# Nanobody against a cyanobacterial single-stranded DNA-binding protein

Target, single-stranded DNA-binding protein from Synechococcaceae cyanobacterium SM2_3_2: MNQVILIGHLTANPESRYFASGANVTHFRIAVDRPKPRENQPQTDFFHCQAWGKLGDIISEFTRMGHQVAVQGSIHIESYDYEGQLRWKTYVKAENVRFLTSKAEATRLTEVREATAV

Starting nanobody, the first baseline, numbered sequentially along the chain: QVQLVESGGGLVQAGGSLRLSCAVSGRTDGIDAVGWFRQAPGKEREFVATIRWRSGETLYADSVKGRFTISRDTAKNMVFLQMNSLKIEDTALYYCAVLLGAQPDPIPDRVWYDYWGQGTQVTVSS

The two are predicted to dock like this:
């Protein structure tokens, strides 16, 4: 069994990558505050997330930096080779996402982002 | 909420050197790594080098290994890219970027990086 449920806020706008096969992946990152962080410990955990296909398209269309989401998925540990050395990265593969930011708050966050993008 | 400001770009002849700087400010708790990426006109932004914030472990793109050196000064929240033996193909807009969270190893893929600077232009002439 490999399942994770996270509720948090996007740290940046989602970014989609399209492949020659016709597949697409949408990358997004969420910040999840720790409920009772210990002294001298991090207050927030940051998770890299991927969503494939239509779910990725929906996330890219409907979420922006600062939006709150609930993500249900699985933890993936993936290897890559760099100069003959095996290296590891981790991410959450999203299977379901619920948008928790209201339409009014989403509009406000868009206005703040545009005002700061001079 | 991390802000990044690059500096040190300019025009240089092939074989020359430049040193890029990246000032990191704002909420810096949770930084895993700071990296340099570059984008030439009509091309995708590509990995150059990254440095793990706490350990100092580095990773370089093959095209720059032996010529570029990434370093950081955690007391001043600065990251540097020393670029030696510059080639015409090094011409690009250079960005610094921050990876938040915790990863087992350095990450050379731009989509893992959360915050980006505005870029500094490096132009190498023959």
């Amino acid at each position: 069994m490999n399942q994770v449920i996270l509720i948090g806020h996007l740290t940046a706008n989602p970014e989609s990558r399209y492949f020659a096969s016709g597949a697409n992946v949408t990358h997004f990152r969420i910040a999840v505050d720790r409920p009772k962080p210990r002294e001298n410990q991090p207050q927030t955990d940051f998770f890299h997330c991927q969503a494939w296909g239509k779910l990725g398209d929906i996330i890219s269309e409907f979420t922006r930096m600062g939006h709150q989401v609930a993500v249900q998925g699985s933890i993936h540990i993936e290897s890559y080779d760099y100069e003959g050395q095996l290296r590891w990265k981790t991410y959450v593969k999203a299977e379901n996402v619920r948008f928790l930011t209201s339409k009014a708050e989403a509009t406000r966050l868009t206005e703040v982002r545009e005002a700061t993008a001079v | 909420q991390v802000q990044l400001v690059e500096s040190g770009g300019g025009l240089v002849q092939a074989g020359g050197s430049l040193r890029l700087s990246c000032a990191v400010s704002g909420r810096t708790d949770g930084i895993d790594a700071v990296g340099w990426f570059r984008q030439a006109p009509g091309k995708e932004r590509e990995f150059v080098a990254t440095i793990r914030w706490r350990s100092g472990e580095t990773l370089y793109a093959d095209s720059v290994k032996g010529r570029f050196t990434i370093s950081r000064d955690t007391a001043k929240n600065m990251v540097f890219l020393q670029m030696n033996s510059l080639k015409i193909e090094d011409t690009a807009l250079y960005y610094c970027a921050v990876l938040l969270g915790a990863q087992p190893d350095p990450i050379p893929d731009r989509v893992w990086y959360d915050y980006w600077g505005q870029g500094t232009q490096v132009t190498v002439s023959s």

Every structure and every binding outcome on this page is computed from modelled complexes of the two proteins; none is measured.

## p.Leu59Ile + p.Ile107Trp

Two nonpolar residues of the binder are replaced. Leu59, in CDR2, packs against target Tyr82. Ile107, in CDR3, lies against target Lys89.

If p.Leu59Ile + p.Ile107Trp is made, the binder is predicted to bind the target far worse. The model gives no trustworthy placement for the variant, so its new contacts cannot be read. Ile is close to Leu in size, while Trp is much bulkier than Ile, so crowding at 107 is a possible cause, but the pair does not separate the two. The baseline stays.

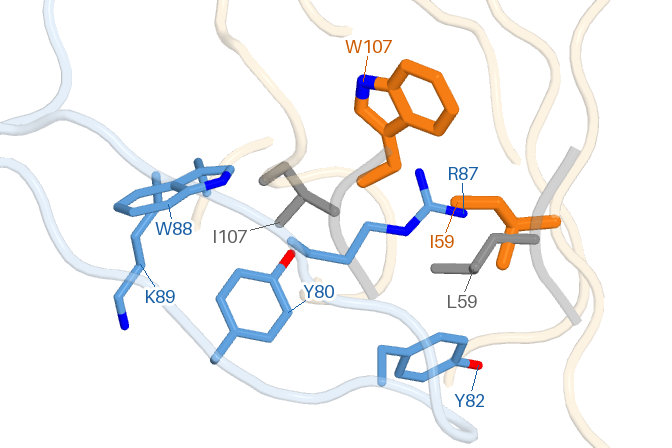
Close-up of p.Leu59Ile + p.Ile107Trp, old side chains gray, new ones orange and target residues blue, including Tyr82 and Lys89. In every panel, a dashed line is a polar contact in that particular model; some don't hold up in repeat predictions, and the text doesn't count them.

## p.Asp105Phe + p.Pro106Trp

Both replacements are in CDR3. The Asp105 side chain packs on target Arg87 and hydrogen-bonds to the backbone of target Trp88. Pro106 uses its own backbone to hydrogen-bond with target Tyr80.

Introducing p.Asp105Phe + p.Pro106Trp into the binder is expected to decrease its affinity for the target greatly. No reliable interface comes out of the model. Phe has neither the negative charge that suits Arg87 nor a hydrogen-bonding group, which may explain part of the loss; the share due to Trp106 is unknown. The baseline is unchanged.

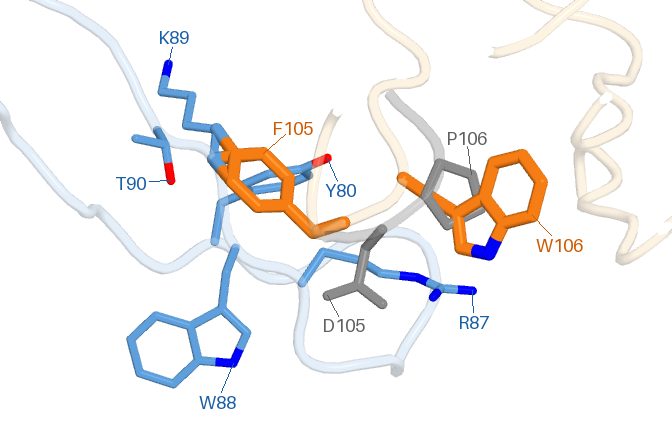
Close-up of p.Asp105Phe + p.Pro106Trp with target residues Tyr80, Arg87 and Trp88.

## p.Pro106Gln + p.Pro108Glu

Two CDR3 prolines become polar. Pro106 makes the backbone hydrogen bond to target Tyr80, and Pro108 packs on that same tyrosine.

The p.Pro106Gln + p.Pro108Glu variant is thought to leave this binder far less able to bind the target. Its pose is too uncertain to show what replaces the old contacts. A charged Glu is probably a poor substitute for a compact, nonpolar Pro against an aromatic ring, though Gln106 may contribute too. The variant is dropped.

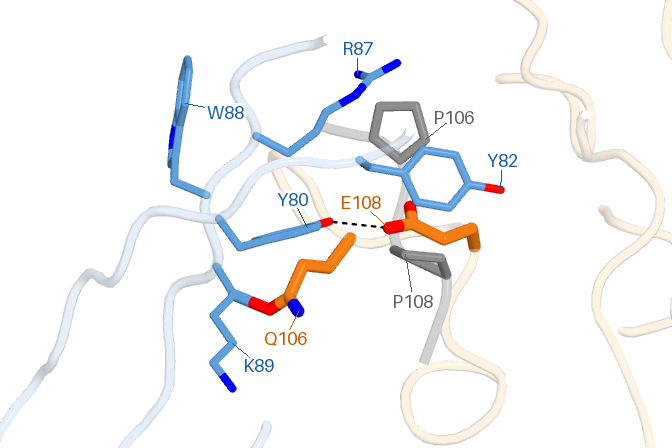
Close-up of p.Pro106Gln + p.Pro108Glu with target residues including Tyr80 and Tyr82.

## p.Trp112Tyr + p.Tyr113Phe

Near the end of CDR3, Trp112 packs on target His27, His48 and Lys89. Its neighbour Tyr113 only brushes target Arg29.

p.Trp112Tyr + p.Tyr113Phe vs. the baseline (predicted binding): large advantage to the baseline. The variant has no dependable pose. Tyr offers a smaller aromatic surface than Trp, which may weaken the packing, while Phe113 loses a hydroxyl; the two effects cannot be told apart here. The baseline holds.

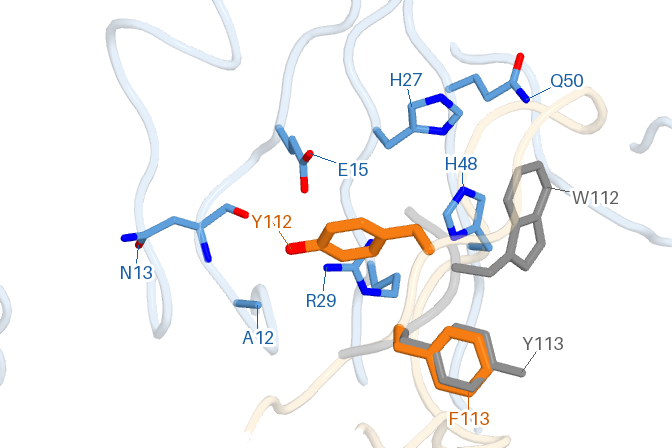
Close-up of p.Trp112Tyr + p.Tyr113Phe, the variant laid onto the earlier design's pose, with target residues including His27, Arg29 and His48.

## p.Gln103Arg

Gln103 sits early in the part of CDR3 that meets the target. Its side chain hydrogen-bonds to the backbone of target Thr90.

Against the baseline, p.Gln103Arg likely loses on binding by a wide margin. The modelled interface is not reliable enough to describe. One plausible reason is charge: Arg brings a positive group close to target Lys89, where Gln is neutral. Gln103 is kept.

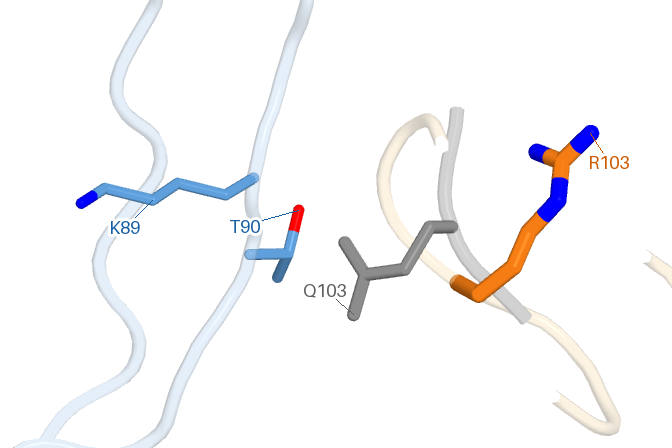
Close-up of p.Gln103Arg with target residues Lys89 and Thr90.

## p.Leu59Val + p.Val111Leu

One nonpolar side chain shrinks and another grows. Leu59 in CDR2 packs on target Tyr82. Val111 in CDR3 packs on target Arg17 and His27, and its backbone hydrogen-bonds to target Arg29.

The binder is changed by p.Leu59Val + p.Val111Leu. What is predicted to follow for binding is enhancement. Val59 still packs on Tyr82. Leu111 keeps its earlier contacts and adds target Glu15, while binder Tyr115 loses a hydrogen bond to the backbone of target Thr11. The longer Leu probably covers more surface, but the pair leaves the credit shared. Both replacements enter the new baseline.

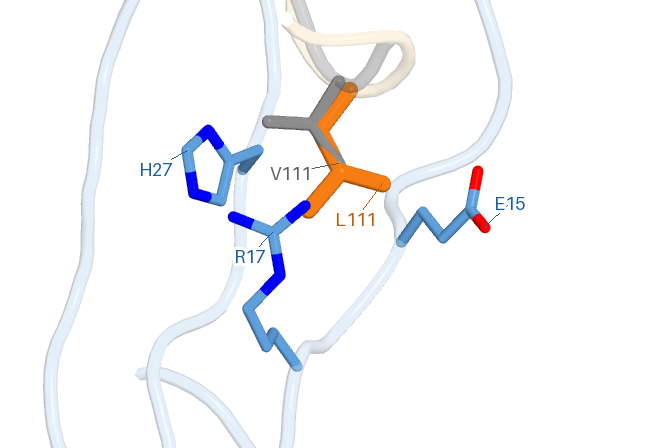
Close-up of p.Val111Leu with target residues Glu15, Arg17 and His27.

## p.Pro104Ile

Pro104, in CDR3, packs across target Trp88, Lys89 and Thr90.

If p.Pro104Ile is made, the binder is predicted to bind the target worse. Ile104 still packs on Trp88 and Thr90 but no longer on Lys89. Ile is nonpolar like Pro, so the likelier problem is its different shape and greater flexibility. Pro104 remains in the baseline.

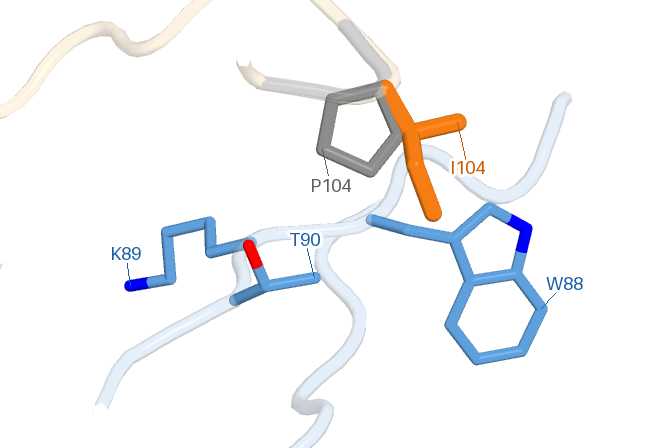
Close-up of p.Pro104Ile with target residues Trp88, Lys89 and Thr90.

## p.Trp112Tyr

This replacement is now made alone. In the current baseline, Trp112 packs on target His27, His48, Lys89, Thr90 and Tyr91.

Introducing p.Trp112Tyr into the binder is predicted to decrease its affinity for the target. Tyr112 retains only His48 and Lys89. Elsewhere, binder Gln103 gains a hydrogen bond to Thr90, and binder Leu111 stops packing on Arg17. The smaller ring most likely leaves part of the surface uncovered. Trp112 stays.

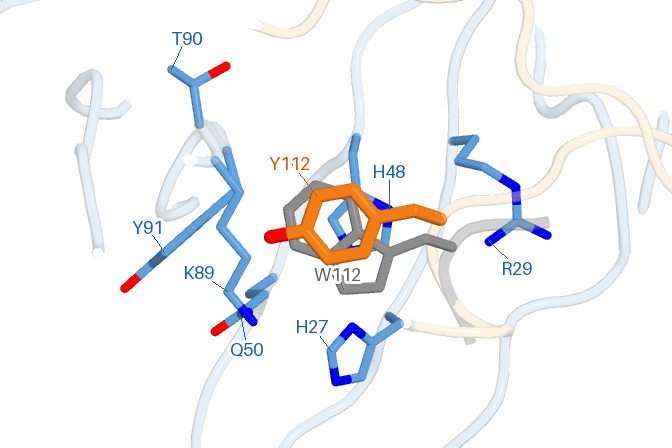
Close-up of p.Trp112Tyr with target residues including His27, His48, Lys89 and Tyr91.

## p.Val59Trp + p.Gly101Tyr

Val59, in CDR2, packs on target Tyr82. Gly101, in CDR3, makes only marginal contact with target Phe46.

The p.Val59Trp + p.Gly101Tyr variant is thought to leave this binder far less able to bind the target. The model cannot place it with confidence. Both positions receive a large aromatic ring in place of a small residue, so crowding is a reasonable suspicion, at either site or both. The baseline is retained.

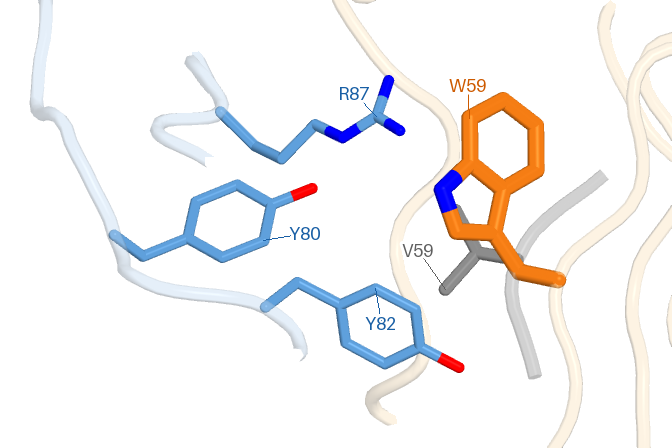
Close-up of p.Val59Trp with target residues Tyr80, Tyr82 and Arg87.

## p.Thr58Lys + p.Pro104Ser

Thr58, in CDR2, grazes target Tyr82. Pro104 again provides the packing on target Trp88, Lys89 and Thr90.

p.Thr58Lys + p.Pro104Ser vs. the baseline (predicted binding): large advantage to the baseline. No credible pose is available. Ser is small and polar, so it probably packs less well than Pro; Lys58 adds a positive charge whose effect is not isolated. Neither replacement is adopted.

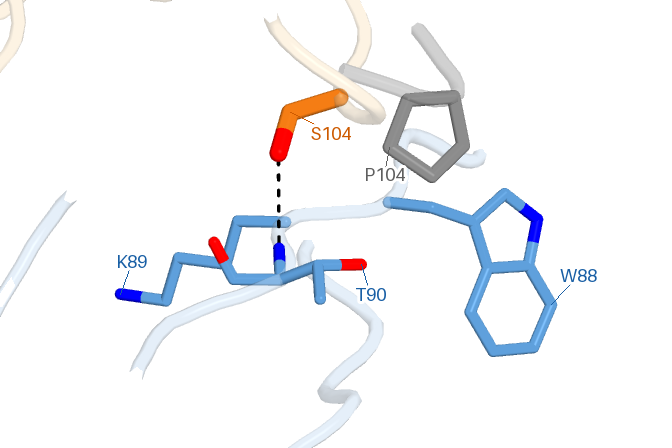
Close-up of p.Pro104Ser with target residues Trp88, Lys89 and Thr90.

## p.Leu111Met

Leu111 packs on target Glu15, Arg17 and His27, with its backbone hydrogen-bonded to Arg29.

Against the baseline, p.Leu111Met likely ties on binding. Met111 keeps all of these contacts and also reaches target Ser16. Both side chains are nonpolar and similar in size, which fits the result. With no predicted gain, Leu111 stays.

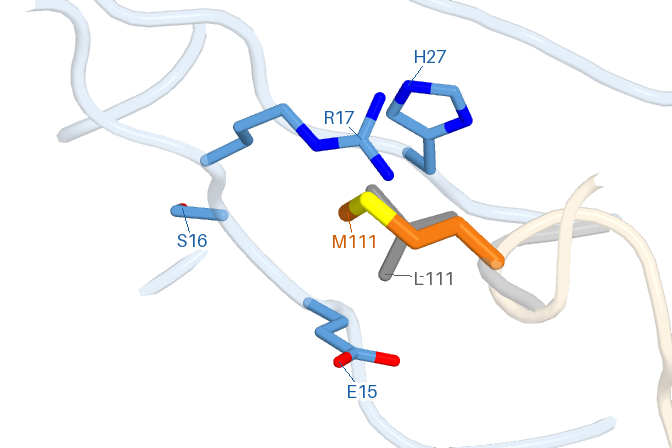
Close-up of p.Leu111Met with target residues Glu15, Ser16, Arg17 and His27.

## p.Pro108Lys

Pro108, in CDR3, packs on target Tyr80.

The binder is changed by p.Pro108Lys. What is predicted to follow for binding is severe impairment. The new interface cannot be modelled with confidence. A long, charged Lys probably cannot replace the compact nonpolar contact with Tyr80. Pro108 is kept.

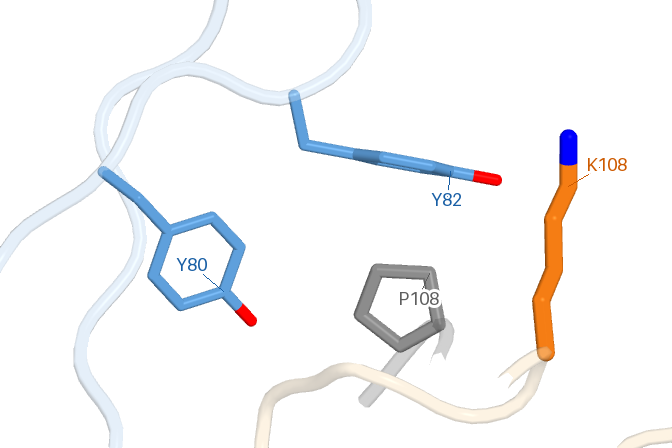
Close-up of p.Pro108Lys with target residues Tyr80 and Tyr82.

## p.Pro104Ile + p.Leu111Tyr

Pro104 packs on target Trp88, Lys89 and Thr90. Leu111 covers Glu15, Arg17 and His27 and makes its backbone hydrogen bond to Arg29.

If p.Pro104Ile + p.Leu111Tyr is made, the binder is predicted to bind the target far worse. The variant yields no dependable pose. Ile104 alone costs less against this same baseline, so Tyr111 probably adds to the harm, perhaps because its ring is bulkier and more polar than Leu. The baseline does not change.

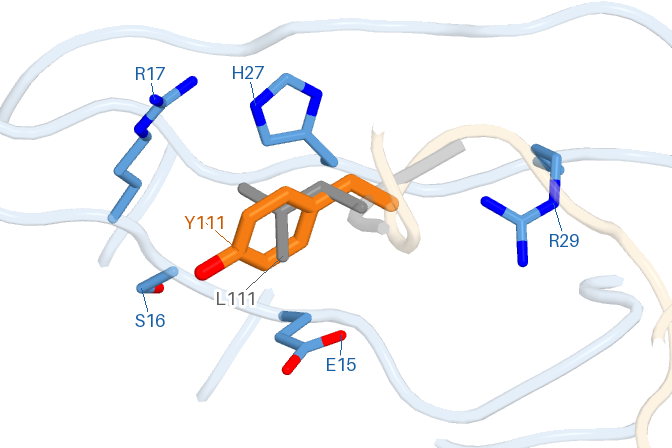
Close-up of p.Leu111Tyr with target residues including Glu15, Arg17, His27 and Arg29.

## p.Val59Leu + p.Leu99Gln

Val59 packs on target Tyr82, and this replacement restores the starting residue. Leu99, at the beginning of CDR3, has no steady contact with the target.

Introducing p.Val59Leu + p.Leu99Gln into the binder is predicted to increase its affinity for the target. Leu59 packs on Tyr82 as Val59 does, and Gln99 still has no steady contact. Elsewhere, binder Arg27 gains a hydrogen bond to target Thr44, and binder Leu100 packs on Thr11. These additions may help, but the gain cannot be assigned to either replacement. Both are carried forward.

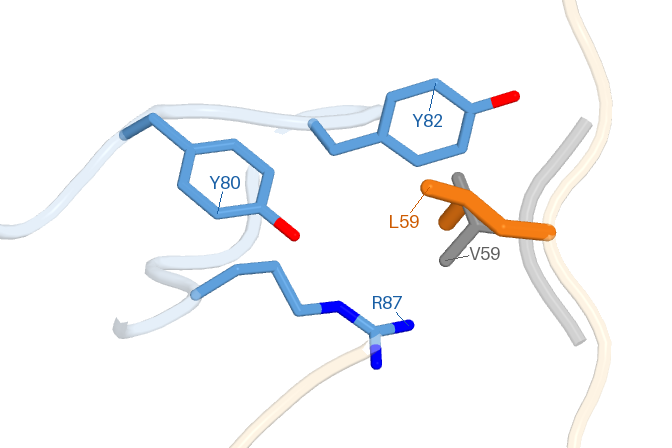
Close-up of p.Val59Leu with target residues Tyr80, Tyr82 and Arg87.

## p.Pro106Leu

The contact from Pro106 is a hydrogen bond between its backbone and target Tyr80.

The p.Pro106Leu variant is thought to leave this binder just as able to bind the target. Leu106 keeps the backbone bond. Around it, binder Glu57 loses its salt bridge with Arg87 and Ile107 its packing on Lys89, while binder Phe47, Leu59 and Asp62 gain contacts with Tyr82, Arg87 and Glu83 respectively. These changes may roughly cancel. Pro106 stays.

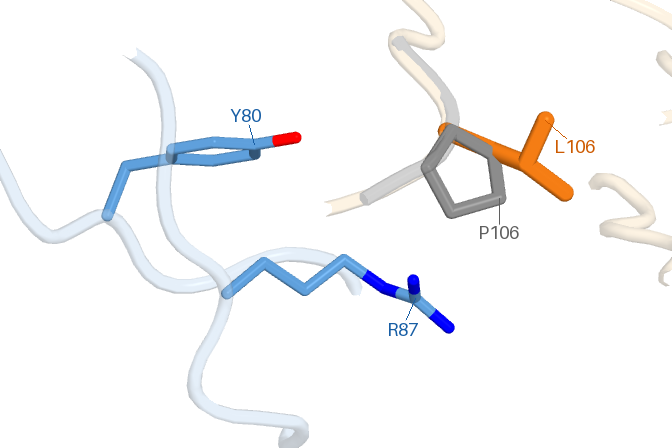
Close-up of p.Pro106Leu with target residues Tyr80 and Arg87.

## p.Asp109Tyr

Asp109, in CDR3, forms a salt bridge with target Arg17.

p.Asp109Tyr vs. the baseline (predicted binding): large advantage to the baseline. The pose is too doubtful to reveal new contacts. Tyr is neutral and cannot form the salt bridge with Arg17, which is the likeliest reason. Asp109 is kept.

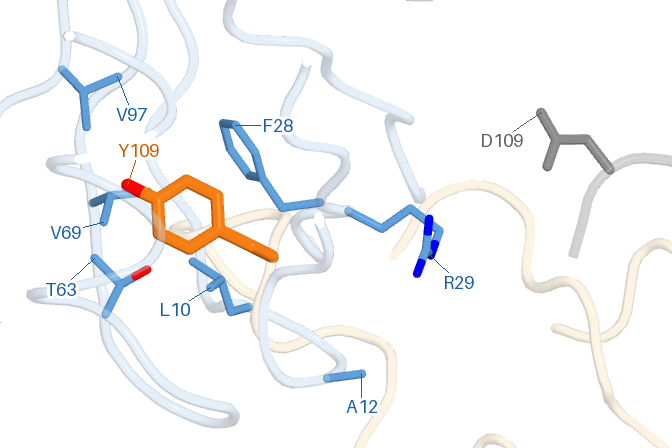
Close-up of p.Asp109Tyr, the variant laid onto the earlier design's pose, with target residues including Ala12, Phe28 and Arg29.

## p.Tyr115Asn

Tyr115, at the end of CDR3, hydrogen-bonds through its side chain to the backbone of target Thr11.

Against the baseline, p.Tyr115Asn likely wins on binding. Yet Asn115 has no steady contact with the target, and the hydrogen bond from binder Arg27 to Thr44 disappears as well. The contacts do not explain this gain. The replacement joins the baseline.

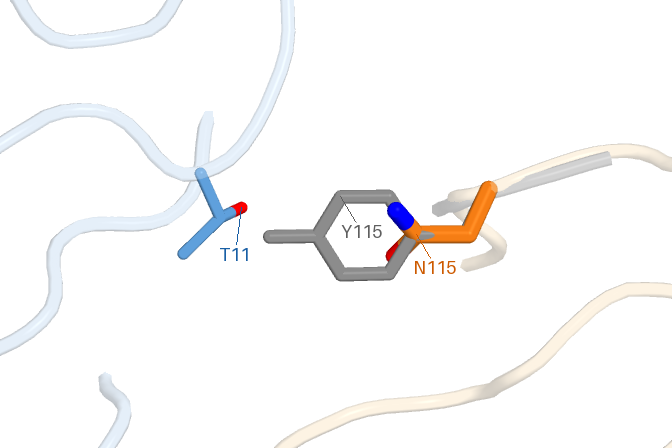
Close-up of p.Tyr115Asn with target residue Thr11.

## Final design

The best design differs from the start by p.Leu99Gln, p.Val111Leu and p.Tyr115Asn, and is predicted to bind far better than it.

Final nanobody: QVQLVESGGGLVQAGGSLRLSCAVSGRTDGIDAVGWFRQAPGKEREFVATIRWRSGETLYADSVKGRFTISRDTAKNMVFLQMNSLKIEDTALYYCAVQLGAQPDPIPDRLWYDNWGQGTQVTVSS

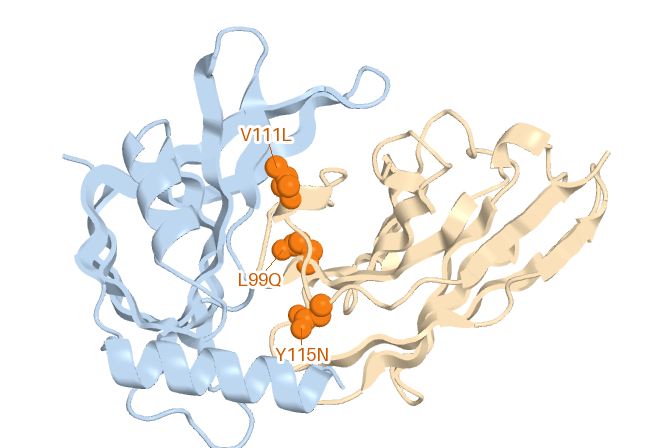
The whole final complex, target pale blue and binder pale orange, with the side chains that differ from the start as orange spheres.

## What this target wants from a binder

The predictions favor a CDR3 that carries most of the interface, with CDR2 supporting it at Tyr82 and Arg87. Position 104 favors Pro against Trp88, Lys89 and Thr90: Ile is predicted to be weaker, and Ser fails in a pair. Position 108 also favors Pro, against Tyr80, and Lys there is strongly disfavored. Position 112 wants the broad aromatic surface of Trp; Tyr covers less.

Position 111 suits a medium-sized nonpolar side chain. Leu and Met are predicted to tie, while Tyr looks harmful, though it is tested only beside Ile104. Position 59 accepts Leu or Val against Tyr82, with no clean comparison between them; Trp appears only in a failed pair.

Charge matters too. Asp109 faces Arg17, and losing its acid is predicted to be costly. Asp105 probably matters near Arg87, but is tested only in a pair. Asp114 with Arg29, Arg110 with Glu15 and Lys65 with Glu83 are matched charges worth keeping, although none is tested. Position 103 favors neutral Gln over Arg.

At position 106 the backbone bond to Tyr80 seems to matter more than the side chain, since Leu ties with Pro; Trp and Gln are tested only in failed pairs. Positions 99 and 115 are a reminder that residues without steady target contacts can accompany predicted gains that the contacts leave unexplained. The main things to avoid are added positive charge at 103 or 108, lost acid at 109, and reduced packing at 104 or 112.